Scientist: The target is a helix-turn-helix domain protein, possibly just one domain of it, and the binder is a nanobody.

Target sequence: MTIGKRIREVRLQNDMSLRDFAELIEVTDTAVMEWEKGISNIPFVCAIEIADRFDVKLNWLAGLED

Starting nanobody: QVQLQESGGGLVQAGGSLRLSCAAAGRISSNWFMGWFRQAPGKEREFVGTMLLIDGKTYYADSVKGRFIISRDNAKNTVYLQMNSLKPEDTAVYYCAAGDIYSNFLNGIGYWGQGTQVTVSS

Modelled complex:
């Protein structure tokens, strides 16, 4: 599973729209959409913010563990 | 150009403590992180923790939360990893890493140290 698919998994498991998710982590919904689709890569600071806010393992989010 | 030098690794008994240092030579930006990764034999390198240099905010992998503490000495361009309540599963080569916080999480880390071995005996 790609990093983008893992980001999408986190968002959908928390029942959030792209807009609500983006607003929570203070980015644009376009940025989140592009990360989820693999169009752009998630910045380091955003990856740790998602892991911190949603209590997911950063190493899982990064694809370093299953 | 930035060069990172780790120190402080060694052999320690389970339950013990160890402090790693990472000294940066060269110019660092406030938009950088300085952090720690580790790699155990036969495993992929994994994130341990990091500090964002702009505000000193720290983040940790779940496996080390509450046991490891990252701090810094701004005068020396040095970050520390205080490792407490060490367990045999903490045995790994520990790498210091640094780079721009806006770069790609996995592919954008521009600078790595040589690694320092930490061995935790039971």
């Amino acid at each position: 599973m790609t990093i983008g698919k893992r980001i999408r998994e986190v968002r959908l498991q928390n029942d959030m729209s792209l807009r609500d998710f983006a607003e929570l982590i203070e980015v644009t919904d376009t940025a989140v959409m592009e990360w989820e689709k693999g169009i752009s890569n998630i910045p380091f600071v955003c990856a740790i913010e998602i892991a911190d806010r949603f209590d997911v393992k950063l190493n899982w989010l990064a694809g370093l563990e299953d | 150009q930035v060069q990172l030098q780790e120190s402080g690794g060694g052999l320690v008994q389970a339950g013990g403590s160890l402090r790693l240092s990472c000294a940066a030579a060269g110019r660092i930006s406030s938009n950088w992180f300085m952090g720690w990764f580790r790699q155990a034999p036969g495993k992929e390198r994994e994130f341990v923790g990091t500090m964002l240099l702009i505000d000193g905010k720290t983040y940790y992998a779940d496996s080390v939360k509450g046991r490891f503490i990252i701090s810094r000495d701004n005068a020396k361009n040095t970050v520390y990893l205080q490792m407490n309540s060490l367990k045999p599963e903490d045995t790994a080569v520990y790498y210091c890493a640094a780079g721009d916080i806006y770069s790609n999480f996995l592919n954008g880390i521009g600078y790595w140290g040589q690694g320092t071995q930490v061995t935790v005996s039971s």

Where is the binding site?

Colleague: It spans helices and loops from target Asn41 to Glu65, mixing hydrophobic residues such as Phe44, Val45, Ile48 and Leu58 with charged ones such as Glu49 and Asp52. All structures and outcomes here are computed, and none is measured. Numbering runs sequentially along each chain, without an antibody scheme.

Scientist: The first design puts leucine in place of Tyr59, a CDR2 residue that touches target Ile48 and Asp52 and hydrogen-bonds to Glu49. Is predicted binding stronger or weaker?

Colleague: Weaker, so tyrosine stays. The nanobody has no reliable placement on the target. Leucine may lack the reach and flat face of the ring.

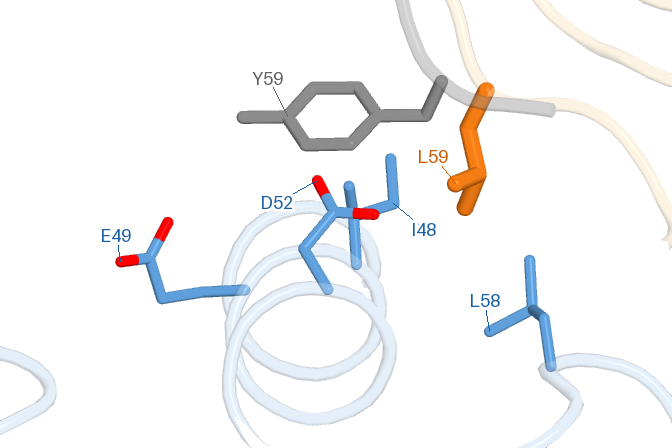
Leucine in place of Tyr59 near target Ile48, Glu49, Asp52 and Leu58, with the old side chain gray, the new one orange and target residues blue. Here and below, any dashes link polar atoms that lie close in one sampled model; the discussion ignores those that don't recur across predictions.

Scientist: In CDR3, Asn104 rests against target Asn41. Does glutamate in its place impair predicted binding?

Colleague: No, it improves it, making this the best design so far. Glu104 keeps the contact and adds a hydrogen bond to Asn41, whose amide can donate to a carboxylate. That apparently outweighs losses elsewhere: binder Tyr59 no longer bonds to target Glu49, and binder Leu106 leaves target Ala62.

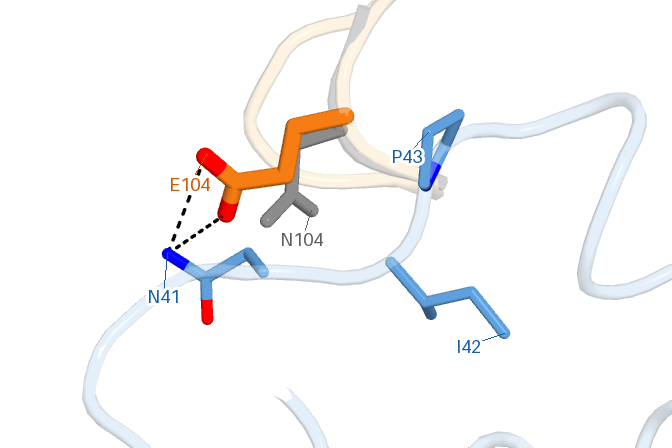
Glutamate in place of Asn104, with target Asn41, Ile42 and Pro43.

Scientist: Assume tyrosine in place of Trp32, a CDR1 residue with no steady target contact. Is binding predicted to drop?

Colleague: No, it's predicted to stay about level. Tyrosine makes no lasting contact either, which probably explains the indifference. Trp32 is retained.

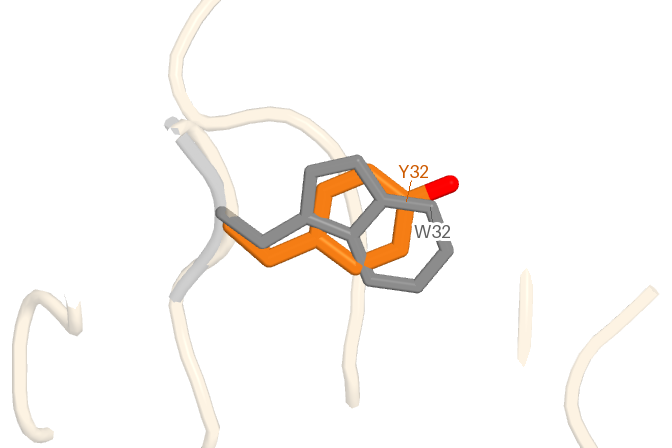
Tyrosine in place of Trp32, with no target residue near enough to draw.

Scientist: Next is aspartate in place of Phe33, which lies against target Phe44 from CDR1. Stronger or weaker?

Colleague: Far weaker in the prediction, with no dependable binding arrangement. Replacing an aromatic ring with a short, charged group probably leaves Phe44 without a hydrophobic partner on that side.

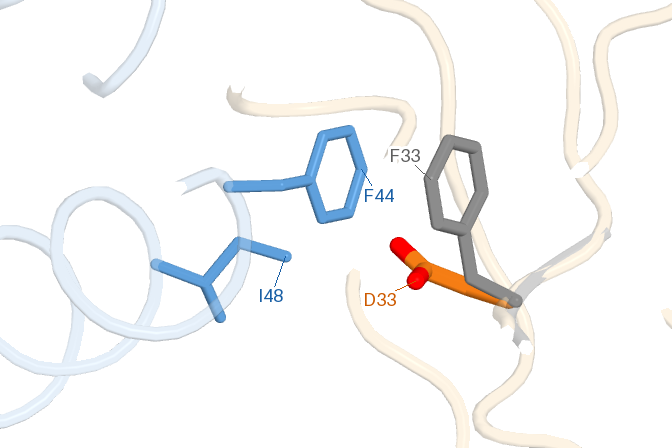
Aspartate in place of Phe33, overlaid on the earlier pose, with target Phe44 and Ile48.

Scientist: CDR3's Ile101 touches target Val45, and their backbones share a hydrogen bond. Does leucine in its place impair binding?

Colleague: Yes, predicted binding suffers, so isoleucine stays. Leucine keeps both interactions, and the contacts don't explain the loss.

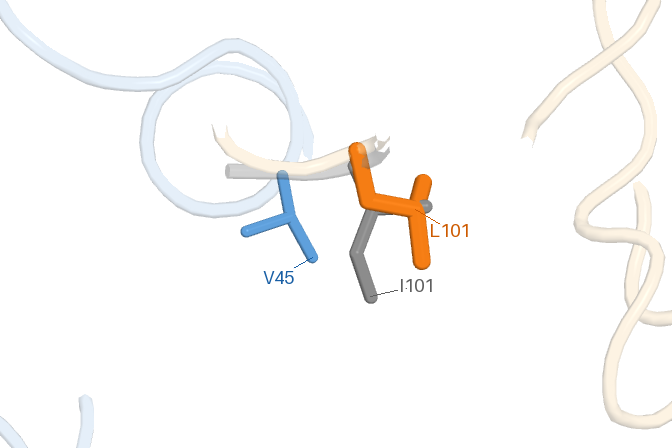
Leucine in place of Ile101, beside target Val45.

Scientist: Suppose CDR2 takes methionine in place of Leu52 and lysine in place of Thr58. Neither original residue steadily touches the target. Is binding predicted to drop?

Colleague: No, it's predicted to rise, and both join Glu104 in the best design so far. Met52 reaches target Phe44 and Val45, while Lys58 makes no consistent contact. Methionine's long, flexible chain plausibly suits that hydrophobic surface, but the substitutions come together, so neither can take the credit.

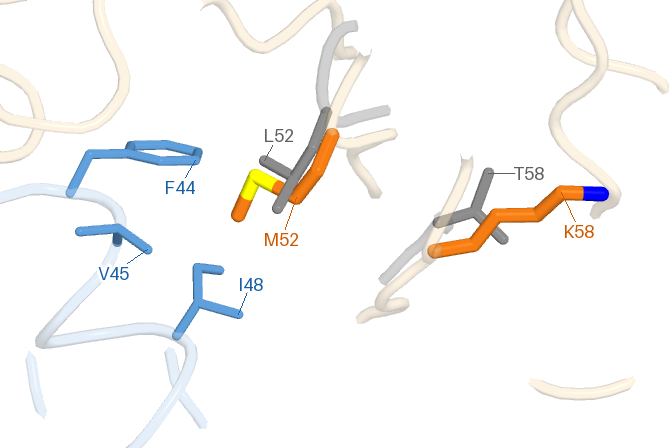
Methionine in place of Leu52 and lysine in place of Thr58, with target Phe44, Val45 and Ile48.

Scientist: What about phenylalanine in place of binder Ile101, with its contact and backbone bond to target Val45? Stronger or weaker?

Colleague: Predicted binding is much weaker. The ring touches target Val45 and Cys46, but the backbone bond disappears. Binder Met52 loses target Phe44, and binder Tyr102 loses Val45. Meanwhile binder Glu44, Phe47 and Asp62 pick up target Leu64, Phe44 and Lys57, respectively. That suggests the bulky ring shifts the whole nanobody.

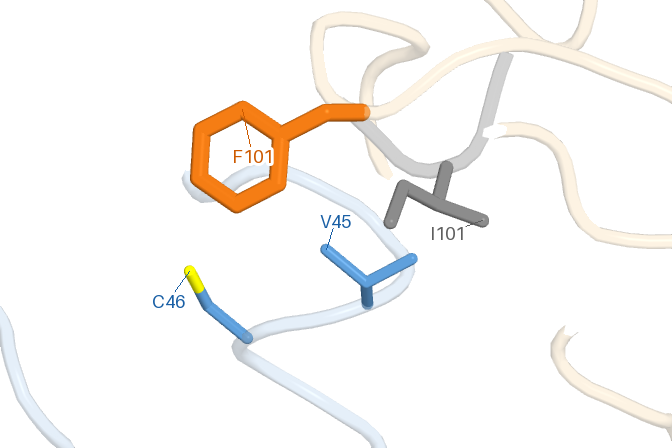
Phenylalanine in place of Ile101, with target Val45 and Cys46.

Scientist: Does serine in place of binder Phe33, the ring against target Phe44, impair binding?

Colleague: Yes, severely in the prediction, and the nanobody again finds no convincing position. Serine is uncharged, so aspartate's charge is unlikely to be the whole story. The missing ring is the likely common cause.

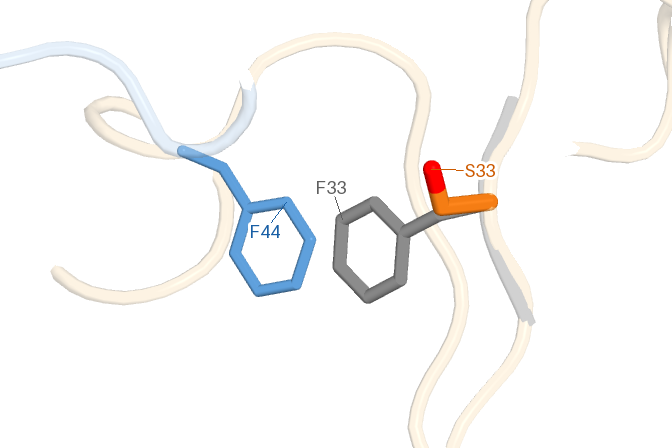
Serine in place of Phe33, overlaid on the earlier pose, with target Phe44.

Scientist: Assume leucine in place of Tyr102, which leans on target Val45 from CDR3. Is binding predicted to drop?

Colleague: Yes, sharply. Leucine only grazes target Pro43 and Val45. Being hydrophobic seems insufficient here, and tyrosine's longer, broader side chain probably covers surface that leucine cannot.

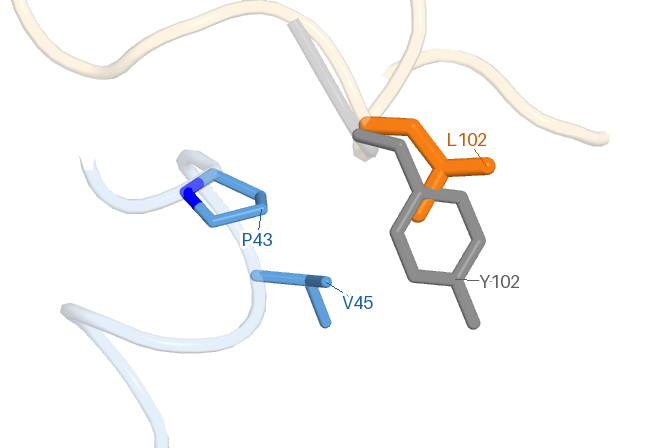
Leucine in place of Tyr102, with target Pro43 and Val45.

Scientist: Binder Ser103 hydrogen-bonds to target Phe44, backbone to backbone. With methionine in its place, is binding stronger or weaker?

Colleague: Far weaker, as modelled. The bond survives, but binder Ile109 loses its contact with Phe44. The larger side chain may disturb how CDR3 folds against the target.

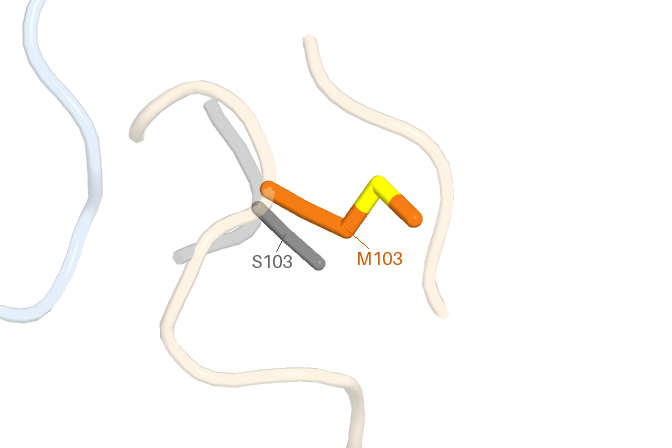
Methionine in place of Ser103, with no target residue near enough to draw.

Scientist: Binder Phe105 nestles among target Phe44, Ala47, Leu58 and Ala62, with a backbone bond to Ile42. Does leucine in its place impair binding?

Colleague: Yes, computed binding is weaker. Leucine keeps the bond and most neighbours, and now lies against Ile42, but it misses Leu58. Binder Met52 also loses target Phe44. The smaller side chain probably fills this hydrophobic pocket less completely.

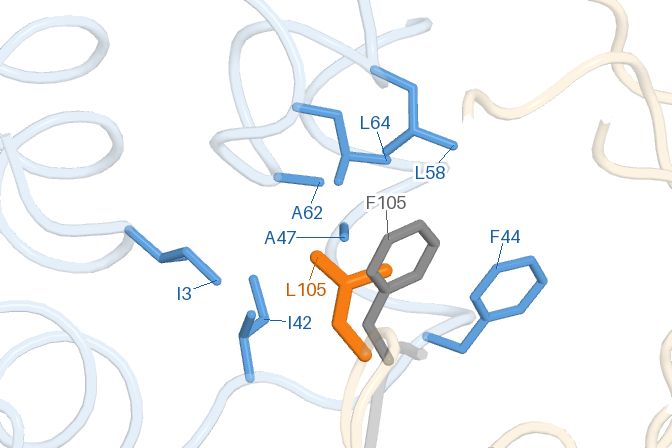
Leucine in place of Phe105, with target residues including Ile42, Phe44, Ala47, Leu58 and Ala62.

Scientist: Suppose the binder has aspartate in place of Phe105 in that pocket, plus leucine in place of Ile101 beside target Val45. Is binding predicted to drop?

Colleague: Yes, steeply, and no trustworthy pose emerges. Burying a carboxylate among hydrophobic groups should be costly. However, Leu101 is already unfavorable alone, so aspartate's share is uncertain.

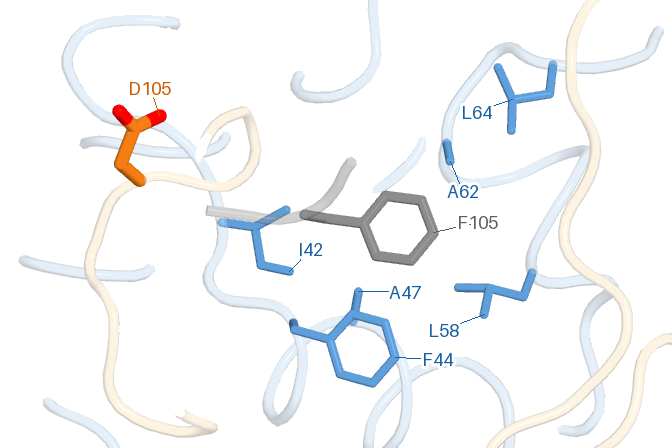
Aspartate in place of Phe105, overlaid on the earlier pose, with target residues including Phe44, Ala47, Leu58 and Ala62.

Scientist: The best design so far still carries Met52, Lys58 and Glu104, and its Tyr59 touches target Ile48 and Asp52. With phenylalanine in place of Tyr59, stronger or weaker?

Colleague: Stronger in the prediction, so Phe59 is carried forward. It keeps those contacts and adds target Ala51 and Leu58. Tyrosine's bond to target Glu49 is already gone, so shedding the hydroxyl probably costs little and lets the ring settle against more hydrophobic surface.

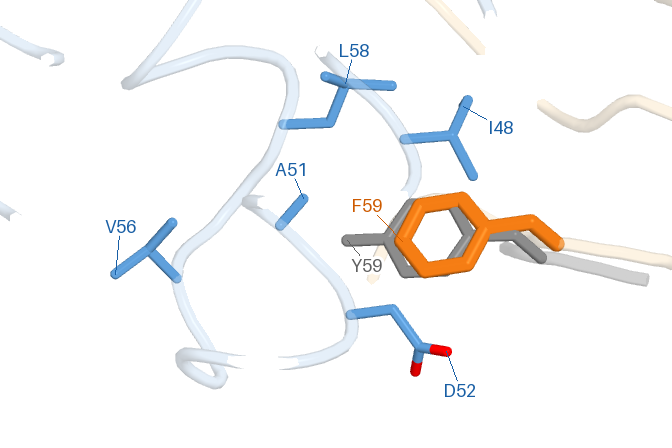
Phenylalanine in place of Tyr59, with target Ile48, Ala51, Asp52, Val56 and Leu58.

Scientist: Does histidine in place of that Phe59, amid those same neighbours, impair binding?

Colleague: Yes, predicted binding falls greatly. Histidine retains target Ile48 and Asp52 but loses Ala51 and Leu58. A smaller, more polar ring seems poorly matched to this patch.

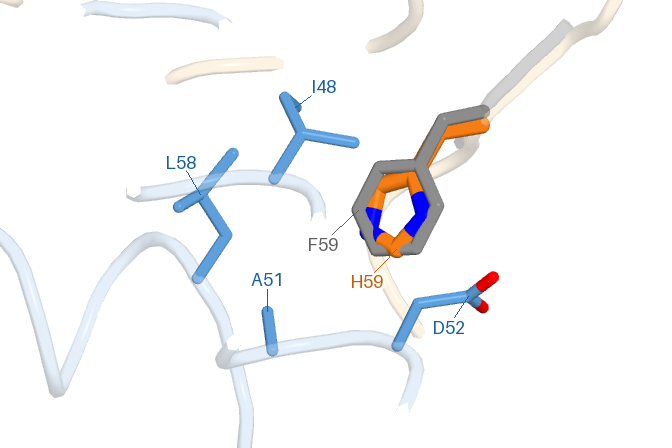
Histidine in place of Phe59, with target Ile48, Ala51, Asp52 and Leu58.

Scientist: Assume isoleucine in place of CDR2's Thr50, which touches target Phe44, and glutamine in place of binder Glu104, which touches and hydrogen-bonds to target Asn41. Is binding predicted to drop?

Colleague: Yes, by a lot, and the nanobody's placement becomes uncertain. Isoleucine might crowd Phe44, or glutamine might be a poorer partner for Asn41. This design cannot separate the two.

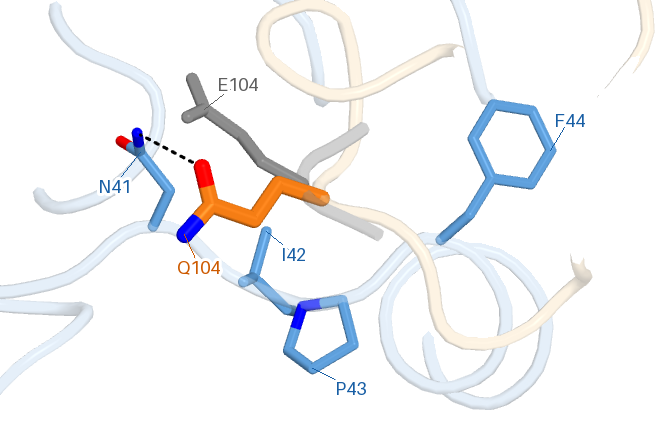
Glutamine in place of Glu104, with target Asn41, Ile42, Pro43 and Phe44.

Scientist: Binder Ile101 now has backbone bonds to target Phe44 and Val45, and still touches Val45. With aspartate in its place, stronger or weaker?

Colleague: It's expected to be far weaker, with no well-defined pose. A charge probably sits badly against Val45. Since leucine and phenylalanine also lose, this position seems to need isoleucine's shape as well as its hydrophobicity.

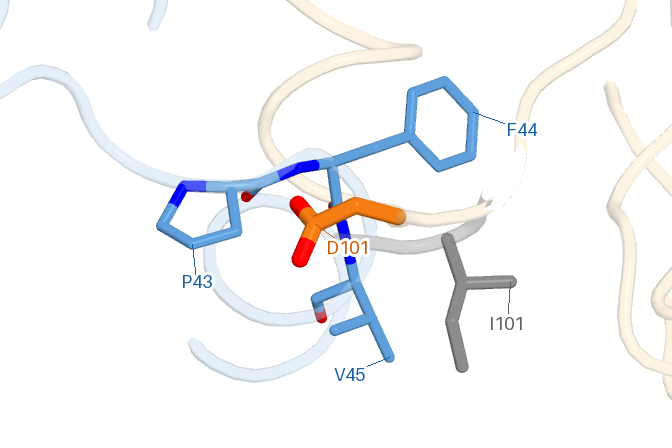
Aspartate in place of Ile101, overlaid on the earlier pose, with target Pro43, Phe44 and Val45.

Scientist: Binder Phe105 still sits among target Phe44, Ala47, Leu58 and Ala62, bonded to Ile42's backbone. Does tyrosine in its place impair binding?

Colleague: Yes, the predicted loss is large. Tyrosine gives up the pocket and the bond, lying instead against target Asn41, Ile42 and Pro43. Binder Glu104 and Leu106 form backbone bonds with target Phe44 and Ile42, respectively, and Leu106 reaches target Ile3. Binder Phe47 loses target Ile48, while Phe44 loses its contact with binder Met52 and its bond with binder Ile101. The pocket probably cannot accommodate the hydroxyl, so CDR3 slips out of register.

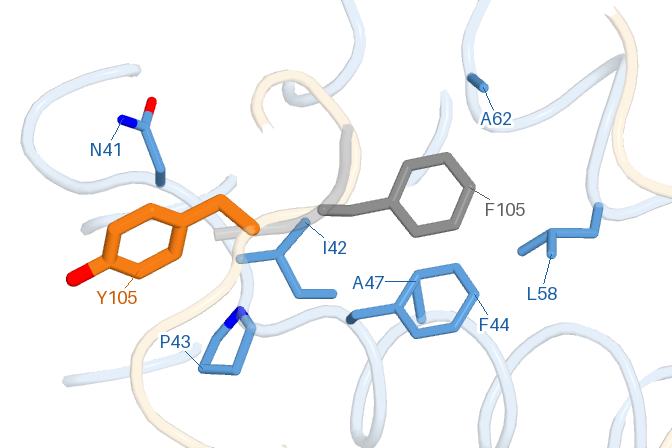
Tyrosine in place of Phe105, with target Asn41, Ile42, Pro43, Phe44, Ala47, Leu58 and Ala62.

Scientist: Which design is best overall?

Colleague: The one combining Met52, Lys58, Phe59 and Glu104. It is predicted to bind far better than the starting nanobody, with moderate confidence in the interface.

Its sequence is: QVQLQESGGGLVQAGGSLRLSCAAAGRISSNWFMGWFRQAPGKEREFVGTMMLIDGKKFYADSVKGRFIISRDNAKNTVYLQMNSLKPEDTAVYYCAAGDIYSEFLNGIGYWGQGTQVTVSS

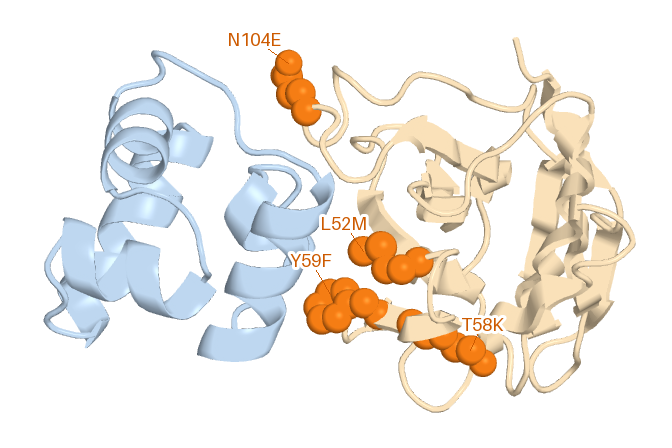
The final complex, with the target pale blue, the binder pale orange and side chains that differ from the start as orange spheres.

Scientist: So what does this target want from a binder?

Colleague: The predictions favor close hydrophobic cover around target Phe44, supplied by binder Phe33, Thr50, Met52, Phe105 and Ile109. They also favor backbone pairing of binder positions 101, 103 and 105 with target Ile42, Phe44 and Val45. Along that CDR3 stretch, they prefer isoleucine at 101 and tyrosine at 102 against Val45, a small serine at 103, glutamate at 104 facing target Asn41, and phenylalanine at 105 filling the pocket.

In CDR2, they favor phenylalanine at 59 over target Ile48, Ala51 and Leu58, with Met52 and Lys58 supported only as a pair. Nearby, binder Lys57 forms a salt bridge with target Asp52.

On the binder, they argue against small polar residues at 33, leucine or histidine at 59, charge or altered shape at 101, leucine at 102, bulk at 103, and a smaller side chain or added hydroxyl at 105. Even conservative substitutions can cost predicted binding here, so shape matters along with hydrophobicity.